The target is a bacterial nitrogen starvation response protein of the MSMEG_0570 family, possibly a single domain of it.

Target sequence: MPEIYFHVRWPDGVTQRCYSPSTVVEDYLVAGREYELTDFVERSRTALGIAGERVKEKFGFYCTGASDQLAQIERTAVVYAAADGAKVTVESLVNADGSRR

The site combines strands, a helical face and adjoining loops. The binder is a 126-residue nanobody.

Starting binder sequence: EVQLVESGGGLVQPGGSLRLSCAASGFDSLYHSYIHWVRRAPGKGEELVARIDLGDGSTYYADSVKGRFTISADISKNTAYLQMNSLRVEDTAVYYCARLSILHIPIGDDVIEVHWGQGTLVTVSS

Backbone model:
Amino acid sequence: MPEIYFHVRWPDGVTQRCYSPSTVVEDYLVAGREYELTDFVERSRTALGIAGERVKEKFGFYCTGASDQLAQIERTAVVYAAADGAKVTVESLVNADGSRR
Amino acid sequence: EVQLVESGGGLVQPGGSLRLSCAASGFDSLYHSYIHWVRRAPGKGEELVARIDLGDGSTYYADSVKGRFTISADISKNTAYLQMNSLRVEDTAVYYCARLSILHIPIGDDVIEVHWGQGTLVTVSS
Repeated sequence: MPEIYFHVRWPDGVTQRCYSPSTVVEDYLVAGREYELTDFVERSRTALGIAGERVKEKFGFYCTGASDQLAQIERTAVVYAAADGAKVTVESLVNADGSRR
Repeated sequence: EVQLVESGGGLVQPGGSLRLSCAASGFDSLYHSYIHWVRRAPGKGEELVARIDLGDGSTYYADSVKGRFTISADISKNTAYLQMNSLRVEDTAVYYCARLSILHIPIGDDVIEVHWGQGTLVTVSS
């Protein structure tokens, strides 16, 4: 399964390059789009959960890359929690070679 | 061992001032770090109050505190500060510092670590 990366900007401008082991994240996160914090976390949890299950089905082992990325997103989101109107921007989705999708 | 210790909380009258400190130890210097101040008022959720980028000194403030609060850092003491002026009753909360540390890997995913202090209580009351 082709891995991809999604680049996010947190509400205070902190940026992060995030990993997915599957392109399924494109079904849930759109490049150039701004999401409410809780919506971004829910979309990420769903997409990375599906990506991890696809790795498990195909290779028969637990995908630590997907679960580690989700845990980082969840821990980081706590820093920004409860701020009314907190937004996370998905700046881009890119292939491992850096080309845009 | 990573540790964050807040101090400087207390009881103050409206219009008064307090200075909170967040002393940090055990951090890896390879990481790019930010200090955030987050508060939780009684019966309410968390609010991001302020952040400082320890690399370039840039700051962020919530609208509710702009012009009244100032975040700063002394890198030599590994300590961040929140100067709180013109305090109001609605500023009453437990104030936490959180250190967000990022290792940027040019061809991989970023590694983020978040560490929290235990909090310091600020009470603004007549």

Numbering runs sequentially along each chain and follows no antibody scheme. The site includes target Asp12 in a loop, Val14, Gln16 and Arg17 on a strand, and Gln72, Val78, Val79 and Tyr80 on the helical face. All structures and outcomes here are computed predictions, not measurements.

Each step mutates the reference, the best design so far. Mutations are carried forward only when a variant becomes the new reference.

## Step 1

Problem: True or false: with P106N and G108Y in CDR3, predicted binding falls below that of the starting design.

Solution: False; it improves, and this variant becomes the reference. Binder Pro106 only grazes target Arg17, whereas Asn106 makes a backbone hydrogen bond to it. Binder Tyr108 gives up glycine's bond to that arginine but rests against target Tyr5, Ala96, Asp97 and Gly98. Target Arg17 also gains hydrogen bonds with binder His104 and Ile107 and a salt bridge with binder Asp110, while binder Asp109 leaves target Tyr19. Either mutation could be responsible.

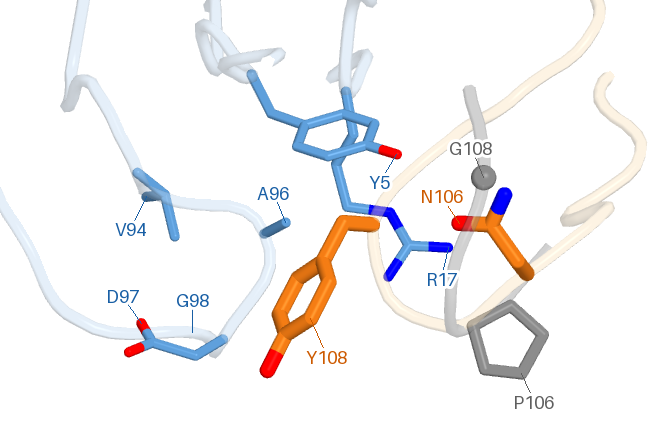
G108Y and P106N near target Tyr5, Arg17 and Asp97, with old side chains gray, new ones orange and target residues blue. The close-ups each come from a single predicted structure, whose polar contacts are dashed; some don't hold up in repeat predictions, and the text doesn't count them.

## Step 2

Problem: Predict the consequence of I102V and I112M, both in CDR3, for target engagement.

Solution: Probably no change. The shorter binder Val102 loses faint contact with target Val14 and Thr15. Binder Met112 keeps isoleucine's packing against target Gln16 and backbone hydrogen bond to Gln72, and also reaches Thr76. Similar hydrophobic side chains seem tolerated.

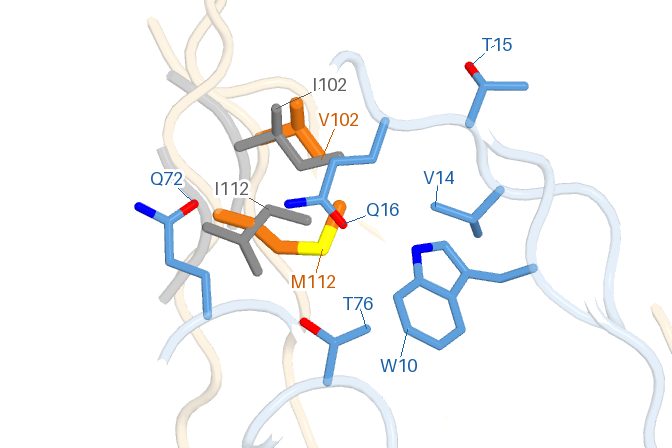
I102V and I112M beside target Val14, Thr15, Gln16, Gln72 and Thr76.

## Step 3

Problem: Tag the variant with Y34S in CDR1 and R51G in CDR2 as better, worse or a tie.

Solution: Far worse, by prediction. In the reference, binder Tyr34 covers target Val14, while binder Arg51 forms a salt bridge with target Asp12 and hydrogen-bonds to its backbone. The variant cannot be placed reliably, plausibly because both the ring and the positive charge are gone.

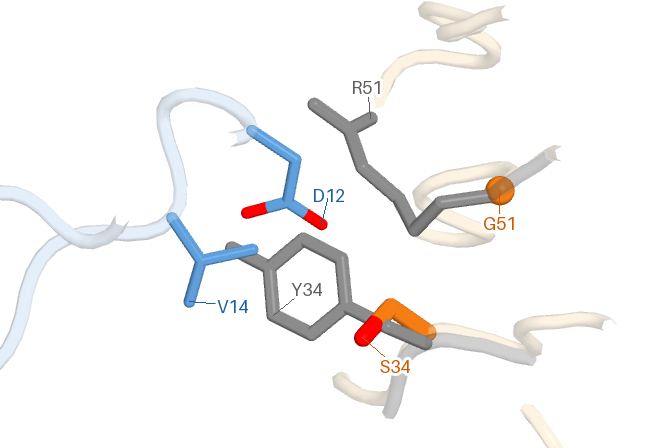
Y34S and R51G overlaid on the reference pose, with target Asp12 and Val14.

## Step 4

Problem: Do H104Y and N106G in CDR3 leave binding better or worse than the reference?

Solution: Predicted binding is worse. Both positions lose their hydrogen bonds to target Arg17, as does binder Ile107, and binder Tyr108 slips off target Tyr5 and Asp97. Losses beyond the mutated residues suggest a change in loop shape.

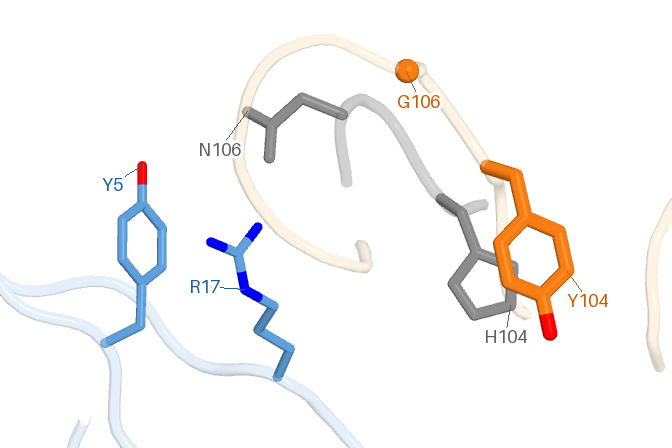
H104Y and N106G with target Tyr5 and Arg17.

## Step 5

Problem: Is it true that Y34G and I112T would leave binding unaffected?

Solution: No, predicted binding drops sharply, and no dependable pose emerges. Glycine removes the binder ring that covers target Val14, and threonine offers target Gln16 less nonpolar surface than isoleucine. Either loss of packing may matter.

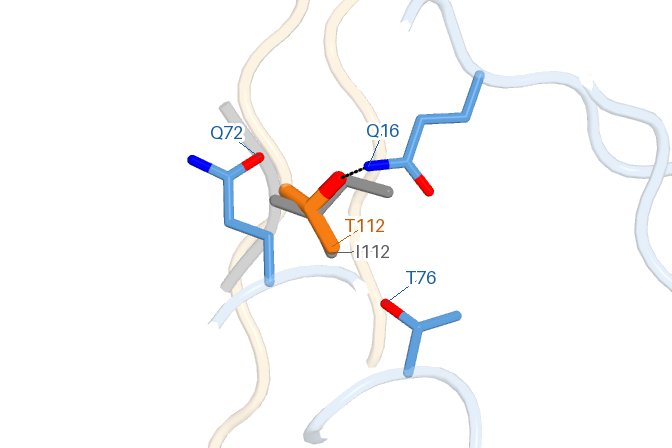
I112T with target Gln16, Gln72 and Thr76.

## Step 6

Problem: Say whether Y108E and D110E in CDR3 hurt or help binding.

Solution: They hurt predicted binding badly, leaving the pose uncertain. Binder Asp110 normally pairs backbone to backbone with target Arg17 and forms a salt bridge to it. Glutamate keeps the charge but may reach too far, while binder Glu108 replaces a ring lying against target Asp97 with a potentially repelling charge.

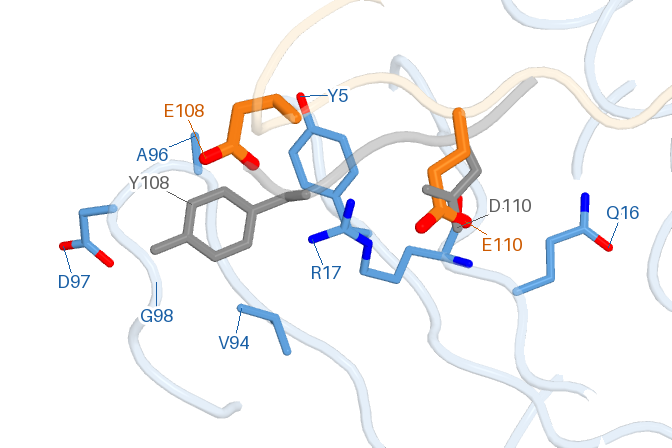
Y108E and D110E overlaid on the reference pose, near target Tyr5, Arg17 and Asp97.

## Step 7

Problem: True or false: with N106E, I107Q and V114Y in CDR3, the binder no longer matches the reference.

Solution: True; it is predicted to bind far less well. In the reference, binder Asn106 and Ile107 make backbone hydrogen bonds to target Arg17, and binder Val114 sits against target Arg75. Tyrosine might crowd the helix, but without a trustworthy pose the cause stays open.

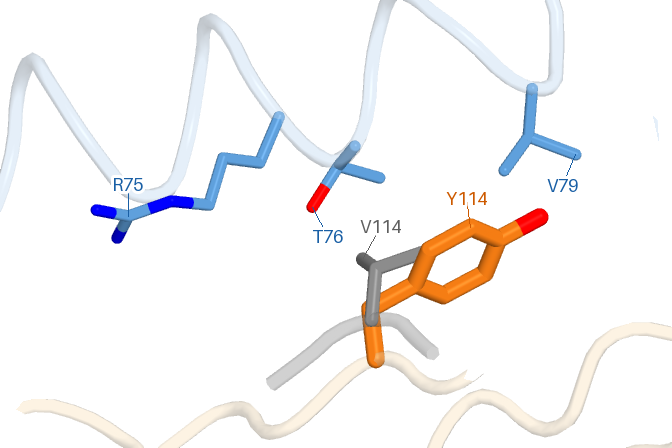
V114Y with target Arg75, Thr76 and Val79.

## Step 8

Problem: Predict how Y34V and D110I affect target engagement.

Solution: Probably much weaker engagement, with no settled placement. Binder Val34 may fall short of target Val14, which tyrosine reaches, and nonpolar binder Ile110 cannot reproduce the salt bridge to target Arg17.

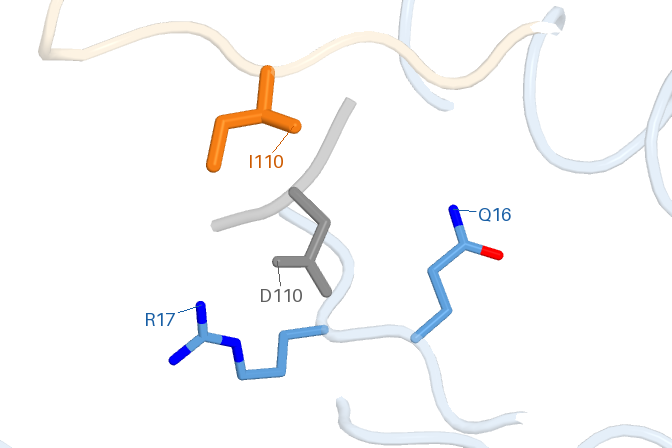
D110I overlaid on the reference pose, with target Gln16 and Arg17.

## Step 9

Problem: Tag the R51L, L100K and D110Q variant as better, worse or a tie.

Solution: Far worse in the prediction, which yields no reliable complex. The binder loses the charges that pair with target Asp12 and Arg17. It also gains a charge in CDR3 where its Leu100 brushes target Thr76 and Tyr80, which may add a burial cost.

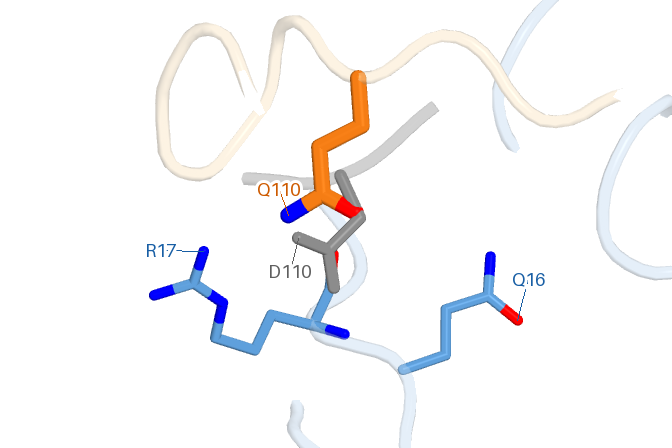
D110Q superimposed on the reference pose, beside target Gln16 and Arg17.

## Step 10

Problem: Tell me whether L100H and D110S leave binding better or worse.

Solution: Computed binding is far worse, and the pose is unresolved. Binder Ser110 offers target Arg17 no negative charge, and binder His100 is more polar than the leucine near target Tyr80. Aspartate's richer contacts make its loss the likelier cause, though this is not isolated.

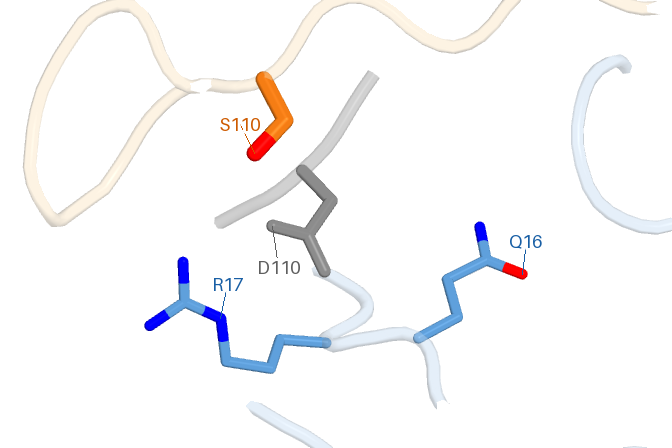
D110S overlaid on the reference pose, with target Gln16 and Arg17.

## Step 11

Problem: Is it true that D109A and I112Q in CDR3 would leave binding unchanged?

Solution: No, predicted binding drops. The pose shifts, and binder residue 109 trades packing against target Tyr5 for a glancing contact with Phe61. Binder residue 112 leaves target Gln16 and Gln72 to bond with the backbone of Gly65. Binder His104, Asn106 and Ile107 all release target Arg17, suggesting that the loop loses its alignment.

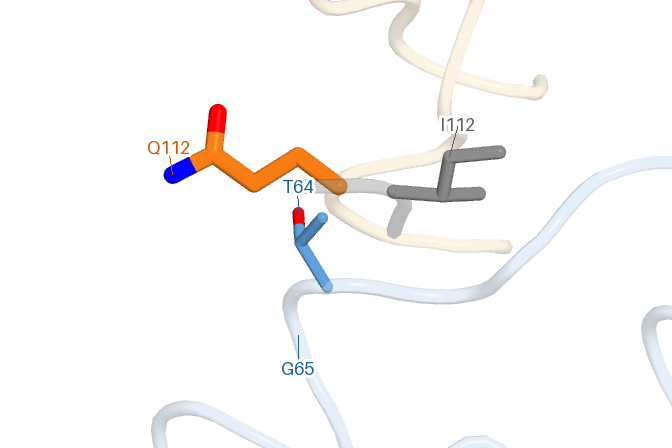
I112Q with target Thr64 and Gly65, the old binder overlaid on the new pose.

## Step 12

Problem: Say whether R51K and D110S help or hurt binding.

Solution: They are predicted to hurt greatly, and no clear binding mode remains. Binder Lys51 stays positive but may not reproduce arginine's hydrogen bonding with target Asp12. Since binder Ser110 also forfeits the salt bridge to target Arg17, lysine cannot be judged alone.

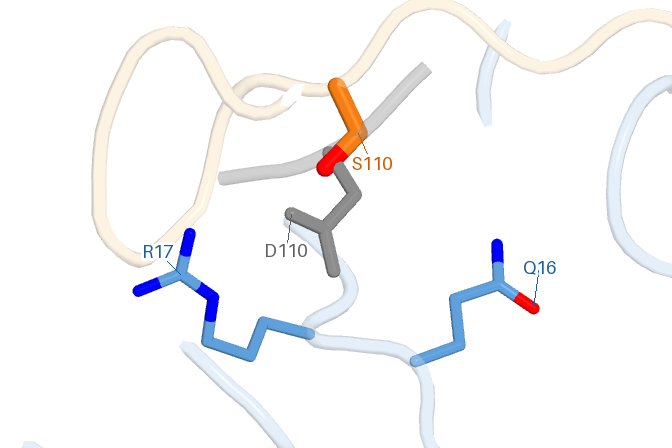
D110S placed on the reference pose, near target Gln16 and Arg17.

## Step 13

Problem: True or false: with I107G, Y108E and D109A, the binder binds less well than the reference.

Solution: True, by a wide predicted margin. These neighboring binder residues normally supply a backbone bond to target Arg17 and packing around target Tyr5 and Asp97. The variant's placement is uncertain, so contacts cannot apportion the loss.

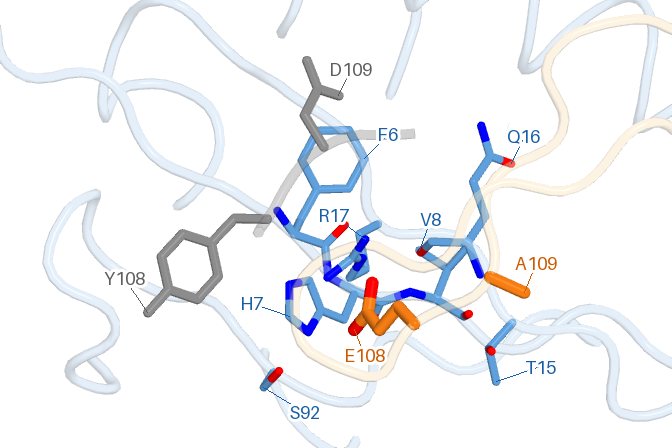
Y108E and D109A overlaid on the reference pose, near target His7, Gln16 and Arg17.

## Step 14

Problem: Predict the effect of R51P and I112Q on target engagement.

Solution: Probably far weaker engagement, without a credible pose. Proline removes the binder's salt bridge to target Asp12 and may distort CDR2. Glutamine puts a polar group where isoleucine lies against target Gln16.

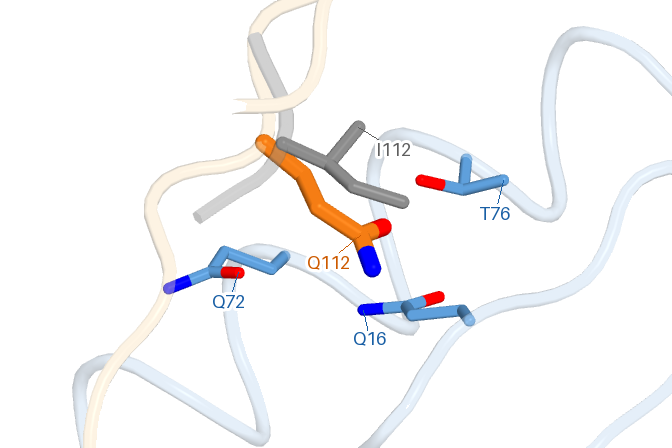
I112Q overlaid on the reference pose, with target Gln16, Gln72 and Thr76.

## Step 15

Problem: Tag the Y108E and I112W variant as better, worse or a tie.

Solution: Far worse, as modelled, with no dependable fit. Binder Glu108 lacks the ring that meets target Tyr5 and Asp97. Binder Trp112 may be too bulky for the space beside target Gln16, which accepts isoleucine or methionine.

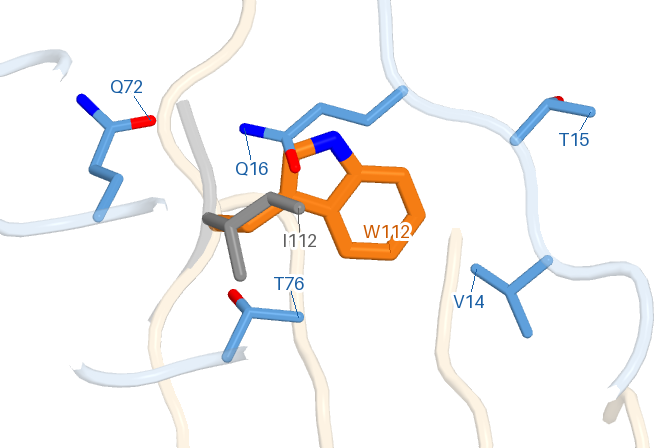
I112W superimposed on the reference pose, near target Val14, Gln16, Gln72 and Thr76.

## Step 16

Problem: Do D110E and V114Y leave binding better or worse?

Solution: Expected binding is far worse, and the binder's position is unclear. Both mutations enlarge side chains already in contact, one with target Arg17 and the other with target Arg75. Crowding is plausible at either spot.

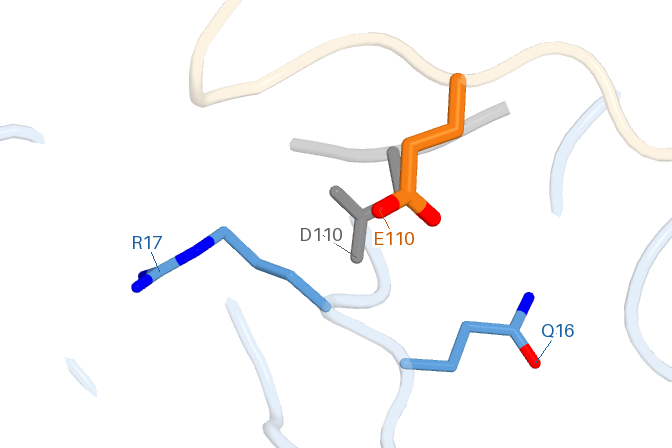
D110E with target Gln16 and Arg17.

## Step 17

Problem: Is it true that Y34A and D110Y would make no difference to binding?

Solution: No, predicted binding falls steeply, and no convincing arrangement appears. Binder Ala34 is probably too small to cover target Val14, while binder Tyr110 presents target Arg17 with a large neutral ring in place of a compact acid.

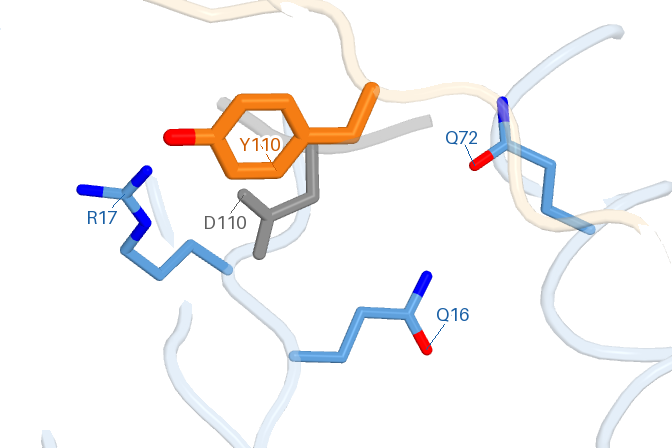
D110Y overlaid on the reference pose, with target Gln16, Arg17 and Gln72.

## Step 18

Problem: Say whether S33N in CDR1 and I107G in CDR3 hurt or help binding.

Solution: They help predicted binding greatly, and this variant becomes the reference. Binder residue 33 has no lasting target contact before or after. Binder Gly107 loses isoleucine's backbone bond and only skims target Tyr5 and Arg17. Binder His104 and Asn106 also release that arginine, and binder Tyr108 loosens from that tyrosine.

In exchange, binder Arg51, Asp109 and Asp110 gain packing against target Asp12, Tyr19 and Gln16, respectively. Glycine may let the loop settle, but its effect is not isolated, and step 13 includes it with the opposite result. The contacts do not fully explain so large a gain.

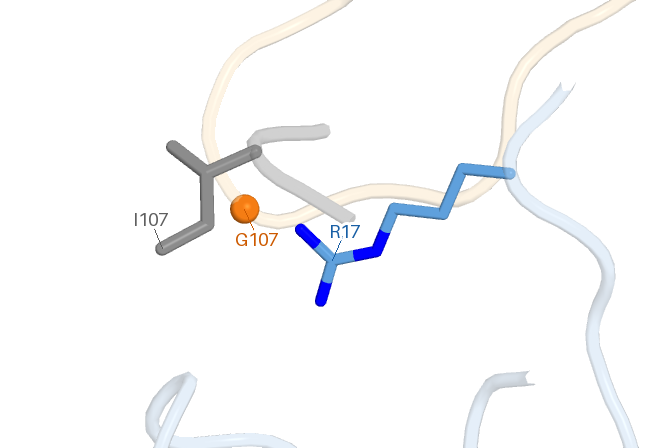
I107G with target Arg17.

## Step 19

Problem: True or false: with N106P, Y108G and D109P, the binder no longer binds as well as the reference.

Solution: False; predicted binding improves, giving a new reference. Binder residue 106 makes no persistent contact either way. Binder Gly108 exchanges tyrosine's now faint contacts for a backbone hydrogen bond to target Arg17. Binder Pro109 keeps aspartate's packing against target Tyr5 and Tyr19, and its ring may suit those aromatics while stiffening the loop. The mutations of step 1 are reversed here, so their value may depend on their neighbors.

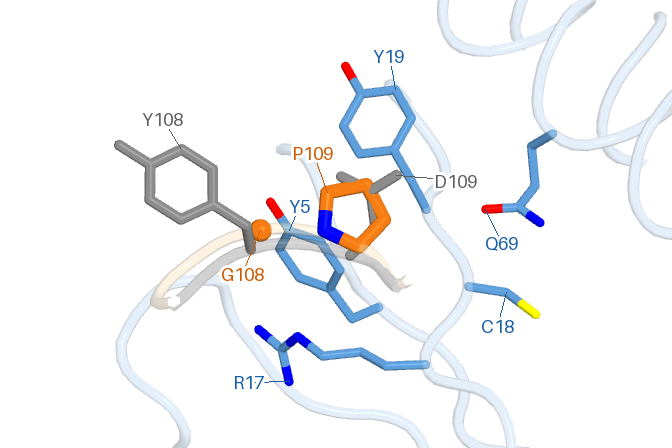
Y108G and D109P near target Tyr5, Arg17 and Tyr19.

## What the predictions favor

The best design is the step 19 variant. It differs from the start by S33N, I107G and D109P, ranks far above it in predicted binding, and has a confidently modelled interface.

Final binder sequence: EVQLVESGGGLVQPGGSLRLSCAASGFDSLYHNYIHWVRRAPGKGEELVARIDLGDGSTYYADSVKGRFTISADISKNTAYLQMNSLRVEDTAVYYCARLSILHIPGGPDVIEVHWGQGTLVTVSS

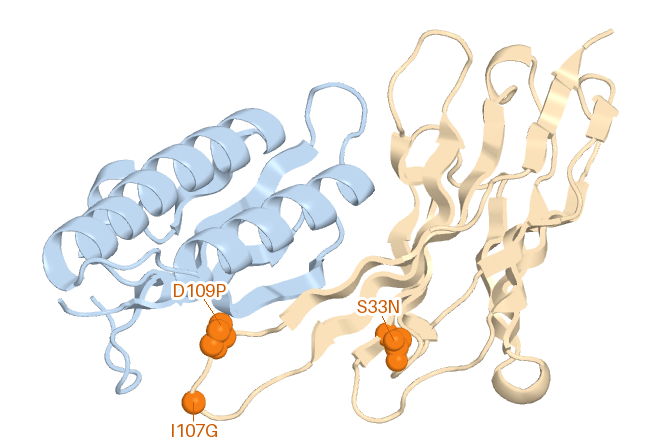
The final complex, with the target pale blue, the binder pale orange and side chains that differ from the start as orange spheres.

The predictions favor a CDR3 that hydrogen-bonds to target Arg17 through binder Gly108 and Asp110, with glycine at 107 and with proline at 109 against target Tyr5 and Tyr19. Binder position 112 appears to suit a medium hydrophobic side chain, isoleucine or methionine, beside target Gln16.

Elsewhere they favor aromatic binder Tyr34 over target Val14 and positive binder Arg51 against target Asp12. Binder His36, Leu48, Val114 and Trp116 cover target Val78 to Tyr80, and binder His36 and Tyr60 also meet Asp12, though of these five only Val114 is varied.

Because every step combines mutations, individual preferences remain inferences. The predictions weigh against variants that shrink binder Tyr34, replace Arg51 or Asp110 even with the same charge, put glutamate at 108 or tyrosine at 114, or make position 112 polar or very bulky.